# Tuning a minibinder against a YtzH-like protein

The starting design is a 93-residue minibinder that rests its first two helices against a mostly helical site on a YtzH-like protein from Bacillaceae.

Target sequence: MPLDYSHQMGVLKDILSDHQLDCCGTASECAQVGRLIESMLANSTTNERLKDTLHHIYAYTQTAKDCPDLNQHIHTNQQNLSQWVNDLSTLS

Starting design: SFNIDLSNAVKIKSLFKSEPLRKSVLRLFYKLGDIIYEGDEKAEEKVKKALEEFLKEKGVSFSSIPVTLNSEEEAMKFLDNAISLLYKIFKNQ

Here is the predicted structure of the unmutated complex.
């Protein structure tokens, strides 16, 4: 099922924004973000500056997989999450 | 490619307008997606249990929910039907 890029971006931003605002989330949400990013990076039309942001978010979600306290990991990254959501909005 | 999380999220966002309910349904379906992507031999049992726990937490009496995950098409169909079922159960929230 190929959904367009704007839907992928919307879901990505919604999850990240919710984590930033709520300062909490779930491991499955982080896994979903990772899967979305893998799909977006496989798309040859994704611009290069956006790819840099996507790689930073991806690394953040991969760290979350091994994190004993996911909500603390989210808290530590709240400013990054805010910046990434802004970058996704402006670079897309 | 097989992107069940995106498909589920788009449908859930269009159907569930109450933010607390929408968030909880989204979180459930991200968990279901994760179970399906792992794809171990107990995936059907884990999906059924997660759905049953969600309904129990919401105080909903339910019948046994059949789970069929033998192919990508069956998994997508099951999840689409499950979203529709939850919508019918909670549509006035």
């Amino acid at each position: 099922m190929p959904l367009d890029y704007s839907h992928q971006m919307g879901v990505l931003k919604d999850i990240l924004s919710d984590h930033q605002l709520d300062c909490c989330g779930t491991a499955s949400e982080c896994a979903q973000v990772g899967r979305l990013i893998e799909s977006m990076l496989a798309n040859s039309t994704t611009n290069e500056r956006l790819k840099d942001t996507l790689h930073h978010i991806y690394a953040y979600t991969q760290t979350a997989k091994d994190c004993p306290d996911l909500n603390q990991h989210i808290h530590t990254n709240q400013q990054n999450l805010s910046q990434w959501v802004n970058d996704l909005s402006t670079l897309s | 490619s097989f992107n069940i999380d995106l498909s589920n999220a788009v449908k859930i966002k269009s159907l569930f307008k109450s933010e607390p309910l929408r968030k909880s349904v989204l979180r459930l379906f991200y968990k279901l997606g994760d179970i399906i992507y792992e794809g171990d031999e107990k995936a059907e049992e884990k999906v059924k249990k997660a759905l049953e726990e969600f309904l129990k937490e919401k105080g909903v009496s339910f019948s046994s929910i059949p789970v069929t995950l033998n192919s990508e098409e069956e998994a997508m169909k099951f999840l689409d039907n499950a979203i529709s079922l939850l919508y019918k159960i909670f549509k006035n929230q």

Binder helix 1 lays Leu6, Ala9 and Val10 against the patch around target His7 and Val11, while helix 2 sets Tyr30 against target Ile15 and its neighbours. Both helices also form salt bridges with the target.

All structures and outcomes here are computational predictions, not measurements. Each trial makes replacements in the parent sequence, the best binder so far, and is compared with it.

## Y30R/D34E

Is Y30R/D34E worth synthesizing for tighter binding? No, it is predicted to bind far worse. Binder Tyr30, in helix 2, lies against target Ile15, Ser28, Glu29 and Gln32, and binder Asp34 pairs with target Arg35. With the ring gone and the acid lengthened, no reliable complex emerges. Either replacement could be responsible.

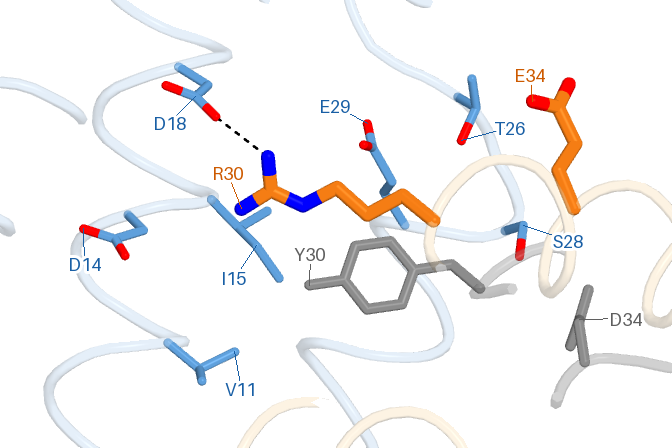
Y30R/D34E near target Ile15, Ser28 and Glu29, with old side chains gray, new ones orange and target residues blue. Each close-up shows one of several predicted models, with close polar atoms joined by dashes; the discussion ignores those that don't recur across predictions.

## K23Y

Does K23Y leave binding better or worse? Far worse, by prediction. Binder Lys23, in helix 2, forms a salt bridge with target Asp22. Tyrosine has no positive charge to offer, which may be why the variant cannot be placed with confidence.

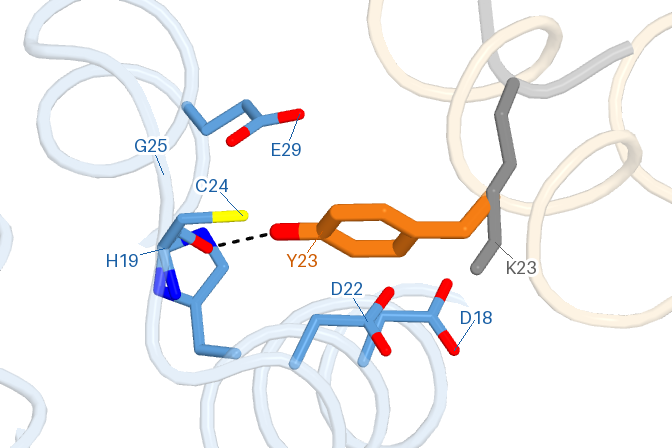
K23Y near target Asp18, His19 and Asp22.

## A9K/V10R/R27F

Is A9K/V10R/R27F bad news for binding? Yes, modelled binding suffers badly. Binder Ala9 and Val10 touch target Val11 and His7 respectively, and Arg27 in binder helix 2 pairs with target Glu29. The variant has no dependable fit, perhaps because long, charged side chains crowd the helix 1 patch, perhaps because phenylalanine forfeits the salt bridge.

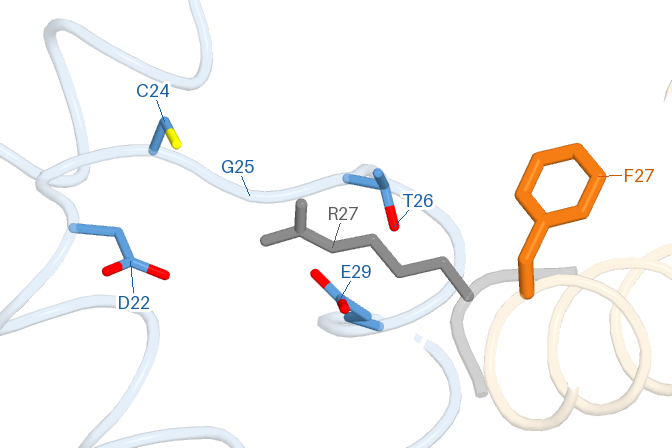
R27F, laid onto the parent's pose, near target Asp22, Cys24 and Glu29.

## K23Q/Y30F

Is binding lost with K23Q/Y30F? Yes, predicted binding declines steeply, and the binder's placement becomes uncertain. Glutamine stays polar but drops the charge facing target Asp22. Phenylalanine keeps the ring used against target Ile15 but drops the hydroxyl. Both look mild, and their costs cannot be separated here.

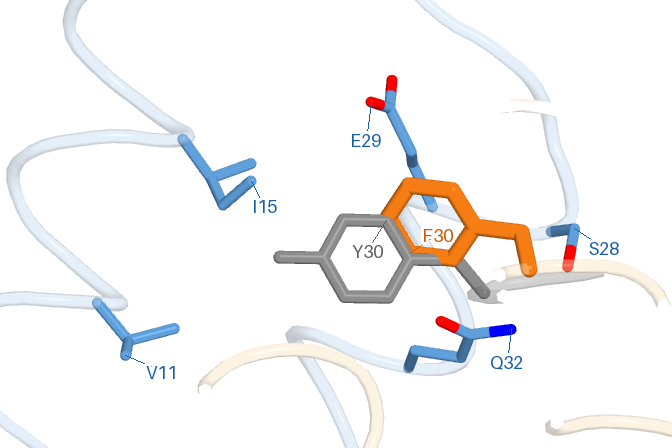
Y30F near target Ile15, Ser28, Glu29 and Gln32.

## Y30K

Is Y30K worth pursuing? No, it is expected to bind far worse. This replacement alone leaves no trustworthy complex. A slender, charged lysine probably cannot cover the surface between target Ile15 and Gln32 as the broad tyrosine ring does, even with target Glu29 nearby as a possible partner.

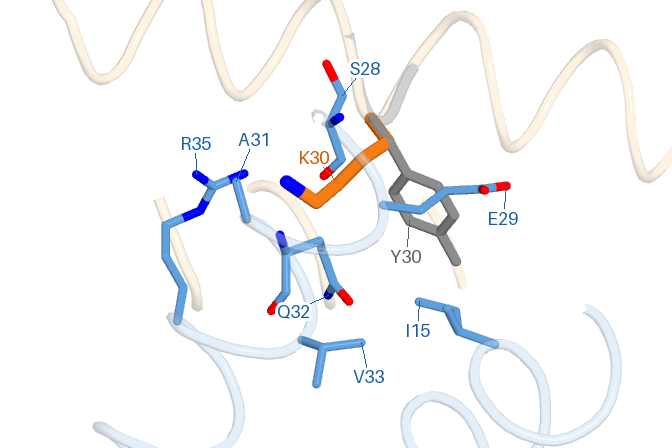
Y30K, laid onto the parent's pose, near target Ile15, Glu29 and Gln32.

## D5T/L6M/R27P

Would D5T/L6M/R27P be worth keeping? No, computed binding falls sharply. In helix 1, binder Asp5 pairs with target Arg35, and binder Leu6 nestles against target His7, Gln8 and Val11. Proline removes the charge facing target Glu29 and may distort binder helix 2. That makes it a suspect, but the replacements come together and yield no reliable structure to inspect.

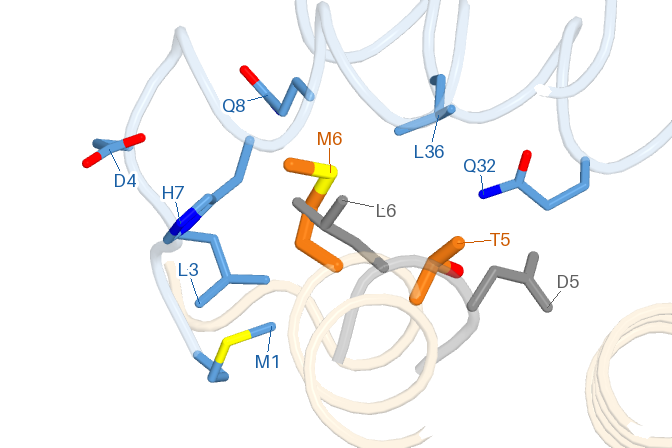
D5T/L6M, laid onto the parent's pose, near target His7, Gln8 and Gln32.

## A9M/K13D/K31L

Does A9M/K13D/K31L merit synthesis for tighter binding? No, it is modelled as far weaker, with no clear docking position. Binder Lys13, in helix 1, pairs with target Asp14, so aspartate plausibly turns attraction into repulsion. Methionine may also crowd target Val11, whereas binder Lys31, which only grazes target Ser28, has little contact to lose.

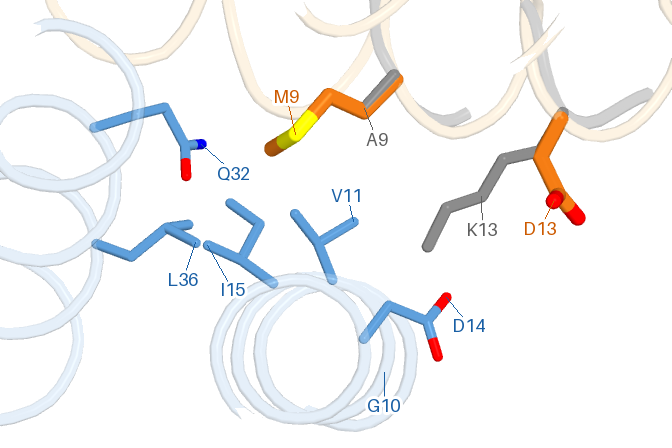
A9M/K13D, laid onto the parent's pose, near target Val11 and Asp14.

## S18N

Is binding better or worse with S18N? Neither, as predicted binding looks about equal. Binder position 18 lies in a loop, where neither small polar side chain keeps in contact with the target. The starting design remains the parent sequence.

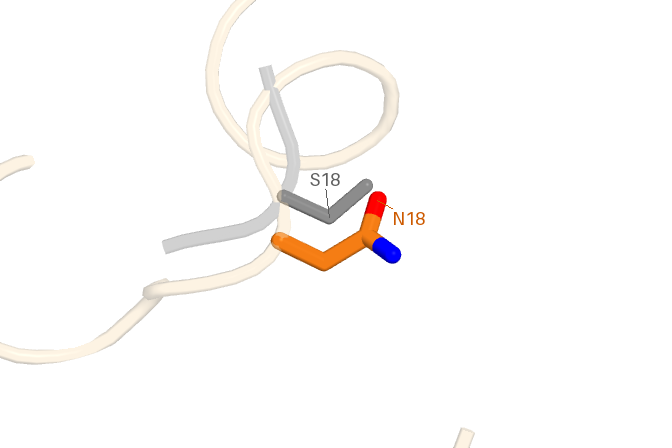
S18N, with no target residue close enough to draw.

## K17P/E19P/Y37R

Does K17P/E19P/Y37R spell bad news? No, good news: predicted binding rises greatly, and this becomes the parent sequence. In helix 2, binder Arg37 leans on target Arg35 as the tyrosine does, although this brings like charges together. Binder Lys23 gains contact with target Asp18, while binder Ala9 loses target Val11.

These contacts do not readily explain the gain. Binder positions 17 and 19 have no lasting target contact before or after, but prolines there may stiffen the loop and the start of helix 2. No single replacement can take the credit.

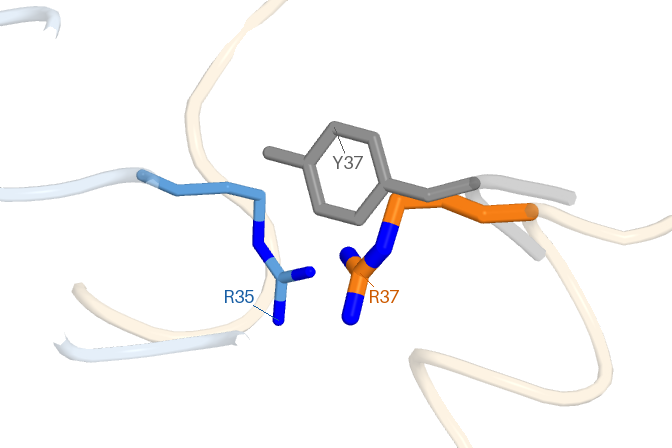
Y37R beside target Arg35.

## K13L/K31Y

Does K13L/K31Y cost binding? Yes, modelled binding drops heavily, leaving no convincing complex. Leucine cannot preserve the salt bridge from binder Lys13 to target Asp14, and tyrosine adds bulk near target Ser28. The lost bridge is an appealing explanation, but both trials that remove it also change binder Lys31.

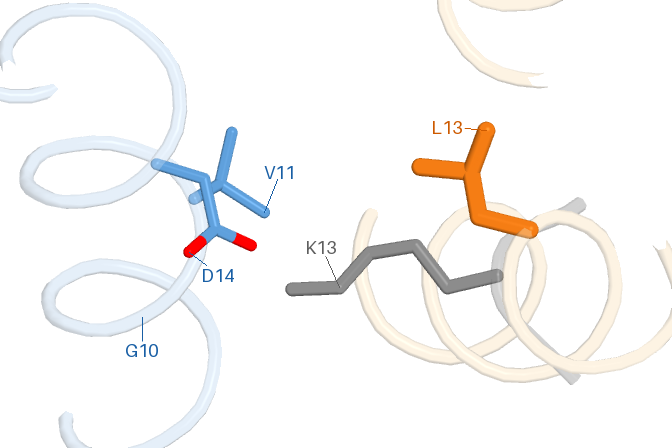
K13L, laid onto the parent's pose, near target Gly10, Val11 and Asp14.

## N3D/D5Y/S7L

Is N3D/D5Y/S7L one to pursue? No, it is predicted to bind worse. Binder Leu6 and the new Leu7 reach target Leu3, and Asp3, in a binder loop, brushes target Pro2 and Leu3. However, binder Tyr5 gives up the aspartate's contacts with target Gln32 and Arg35. The added hydrophobic contact apparently does not compensate.

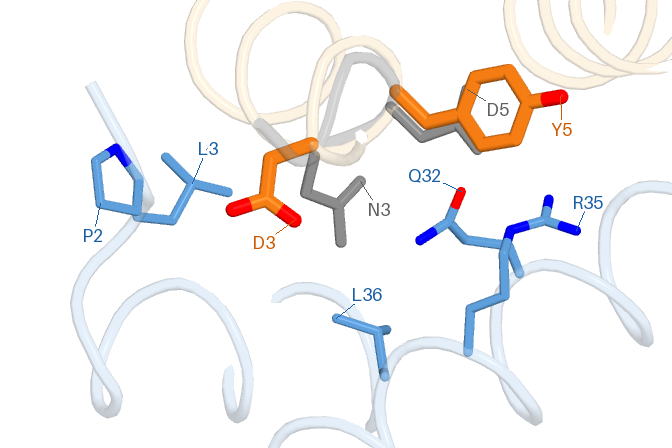
N3D/D5Y near target Pro2, Leu3, Gln32 and Arg35.

## D5G

If D5G were adopted, would it be worth keeping? Yes, computed binding improves, and it joins the parent sequence. Glycine surrenders the salt bridge to target Arg35 and only skims target Gln32. Yet binder Leu6 gains target Leu3 and Leu36, and binder Ala9 regains target Val11. Removing the side chain seems to let helix 1 settle into hydrophobic packing worth more than the bridge.

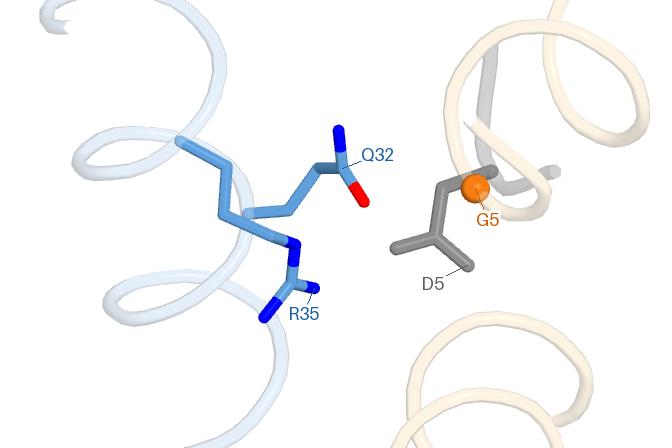
D5G near target Gln32 and Arg35.

## D34Q

Is D34Q worth making for tighter binding? No, it is expected to bind far worse. Binder Asp34, in helix 2, hydrogen-bonds to target Ser28 and pairs with target Arg35. Glutamine is longer and neutral, and gives no credible bound arrangement, suggesting that charge, short reach or both matter here.

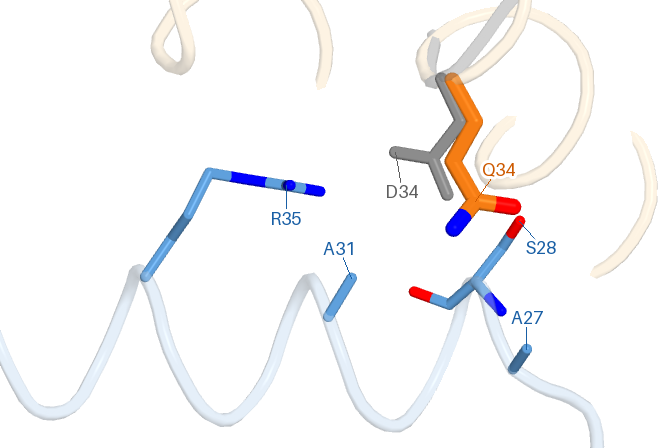
D34Q, laid onto the parent's pose, near target Ser28 and Arg35.

## L6T/R37Y

Does L6T/R37Y bind better or worse than the parent sequence? Far worse, in the model. Binder Thr6 touches target Gln32 and Leu36 but loses leucine's hold on target Leu3, His7, Gln8 and Val11. Binder Ala9, Val10 and Lys23 also shed contacts, though binder Tyr30 gains target Val11.

Small, polar threonine probably underfills the patch. The restored binder Tyr37 still meets target Arg35, but it undoes part of an earlier successful trial and may share the blame.

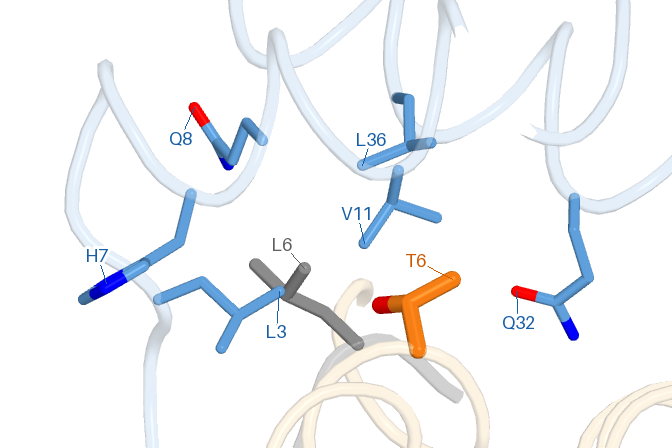
L6T near target His7, Gln8, Val11 and Leu36.

## D80N

Is D80N bad news for binding? No, the prediction is neutral, and the parent sequence stands. Binder position 80, in helix 4, engages the target with neither side chain. Binder Leu6 and Val10 lose touch with target Leu3, suggesting that those contacts count for little.

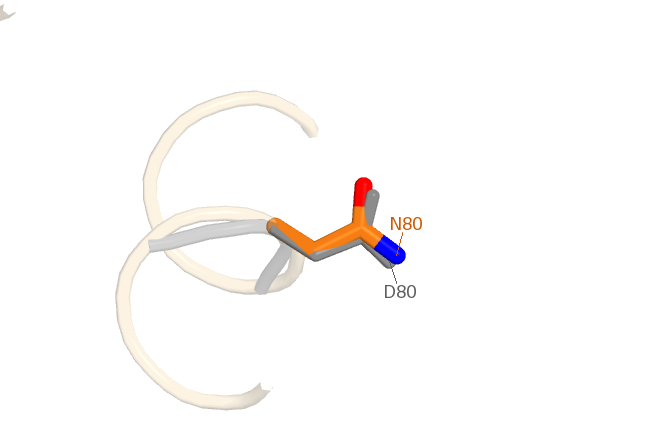
D80N, with no target residue close enough to draw.

## K23Y in the current parent sequence

Is binding lost with K23Y in this background? Yes, predicted binding again plunges, with no secure placement. Binder Lys23 now lies along target Asp18 as well as pairing with target Asp22. This acidic patch appears to need a positive charge more than an aromatic ring.

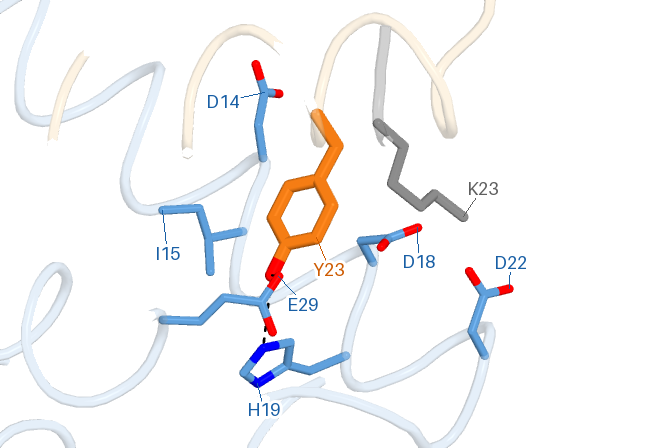
K23Y near target Asp18, Asp22 and Glu29.

## N3D/S61P

Is N3D/S61P worth pursuing? Yes, it is predicted to bind better and becomes the parent sequence. Binder Asn3 only brushes target Gln32, whereas aspartate, a strong acceptor, forms a hydrogen bond with it. Binder Leu6 and Val10 let go of target Leu3.

The new bond may explain the gain, but Pro61, in a binder loop without steady target contact, could also contribute. N3D makes no such bond alongside D5Y/S7L, so its neighbours seem to matter.

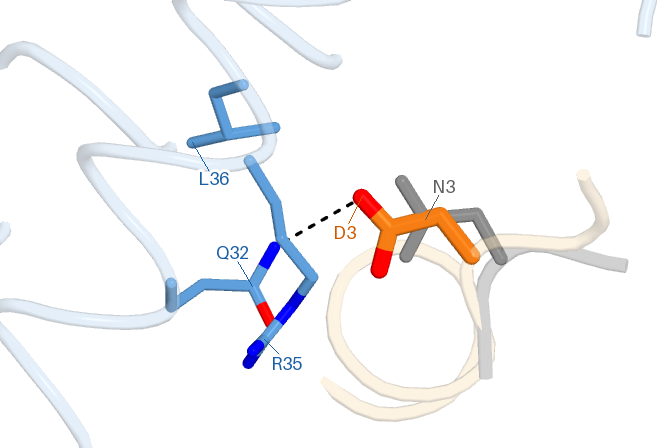
N3D near target Gln32, Arg35 and Leu36.

## V10T/R27H/R37Q

Would V10T/R27H/R37Q be worth retaining? No, modelled binding declines severely, and the complex becomes uncertain. Binder Arg27 bridges to target Asp22 and Glu29 and hydrogen-bonds to the backbone of target Cys24. Shorter, mostly neutral histidine is unlikely to do the same. The replacements facing target His7 and Arg35 may add to the loss.

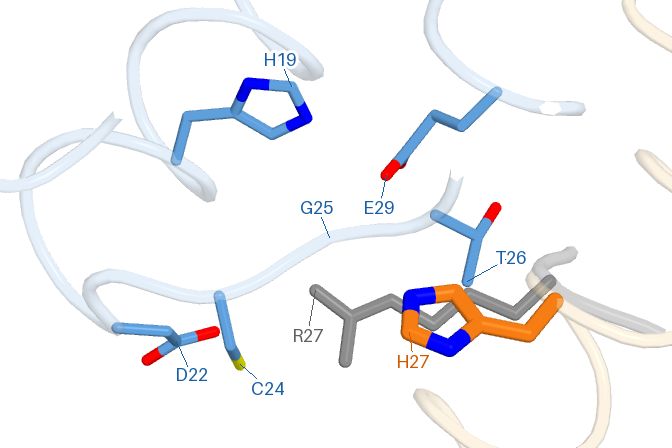
R27H near target Asp22, Cys24 and Glu29.

## N3D/D5G/K17P/E19P/Y37R/S61P

The best design overall carries these replacements. It is predicted to bind far better than the start, with a confidently modelled interface.

Final design: SFDIGLSNAVKIKSLFPSPPLRKSVLRLFYKLGDIIREGDEKAEEKVKKALEEFLKEKGVPFSSIPVTLNSEEEAMKFLDNAISLLYKIFKNQ

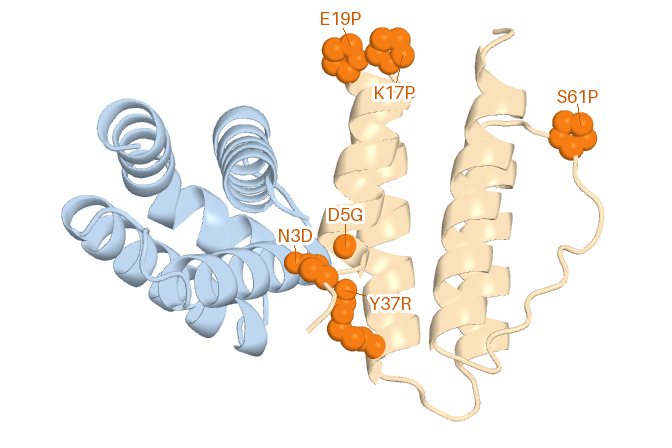
The final complex, with the target pale blue, the binder pale orange and side chains that differ from the start as orange spheres.

## What this target wants from a binder

The predictions favor positive charges along the target's acidic surface: binder Lys13 at target Asp14, binder Lys23 at target Asp18 and Asp22, and binder Arg27 at target Asp22 and Glu29. They also favor tyrosine at binder position 30, against target Ile15, and a short acid at binder position 34, facing target Ser28 and Arg35. The evidence is most direct for binder positions 23, 30 and 34, each tested alone.

On binder helix 1, the models prefer nonpolar Leu6, Ala9 and Val10 around target His7 and Val11, with binder Gly5 apparently making room. Binder Asp3 facing target Gln32, binder Arg37 and the added prolines are supported only in combination.

The changes to avoid, by prediction, are neutralizing or reversing the central charges, trading binder Leu6 or Tyr30 for a small polar or charged residue, and perhaps adding bulk at binder position 5.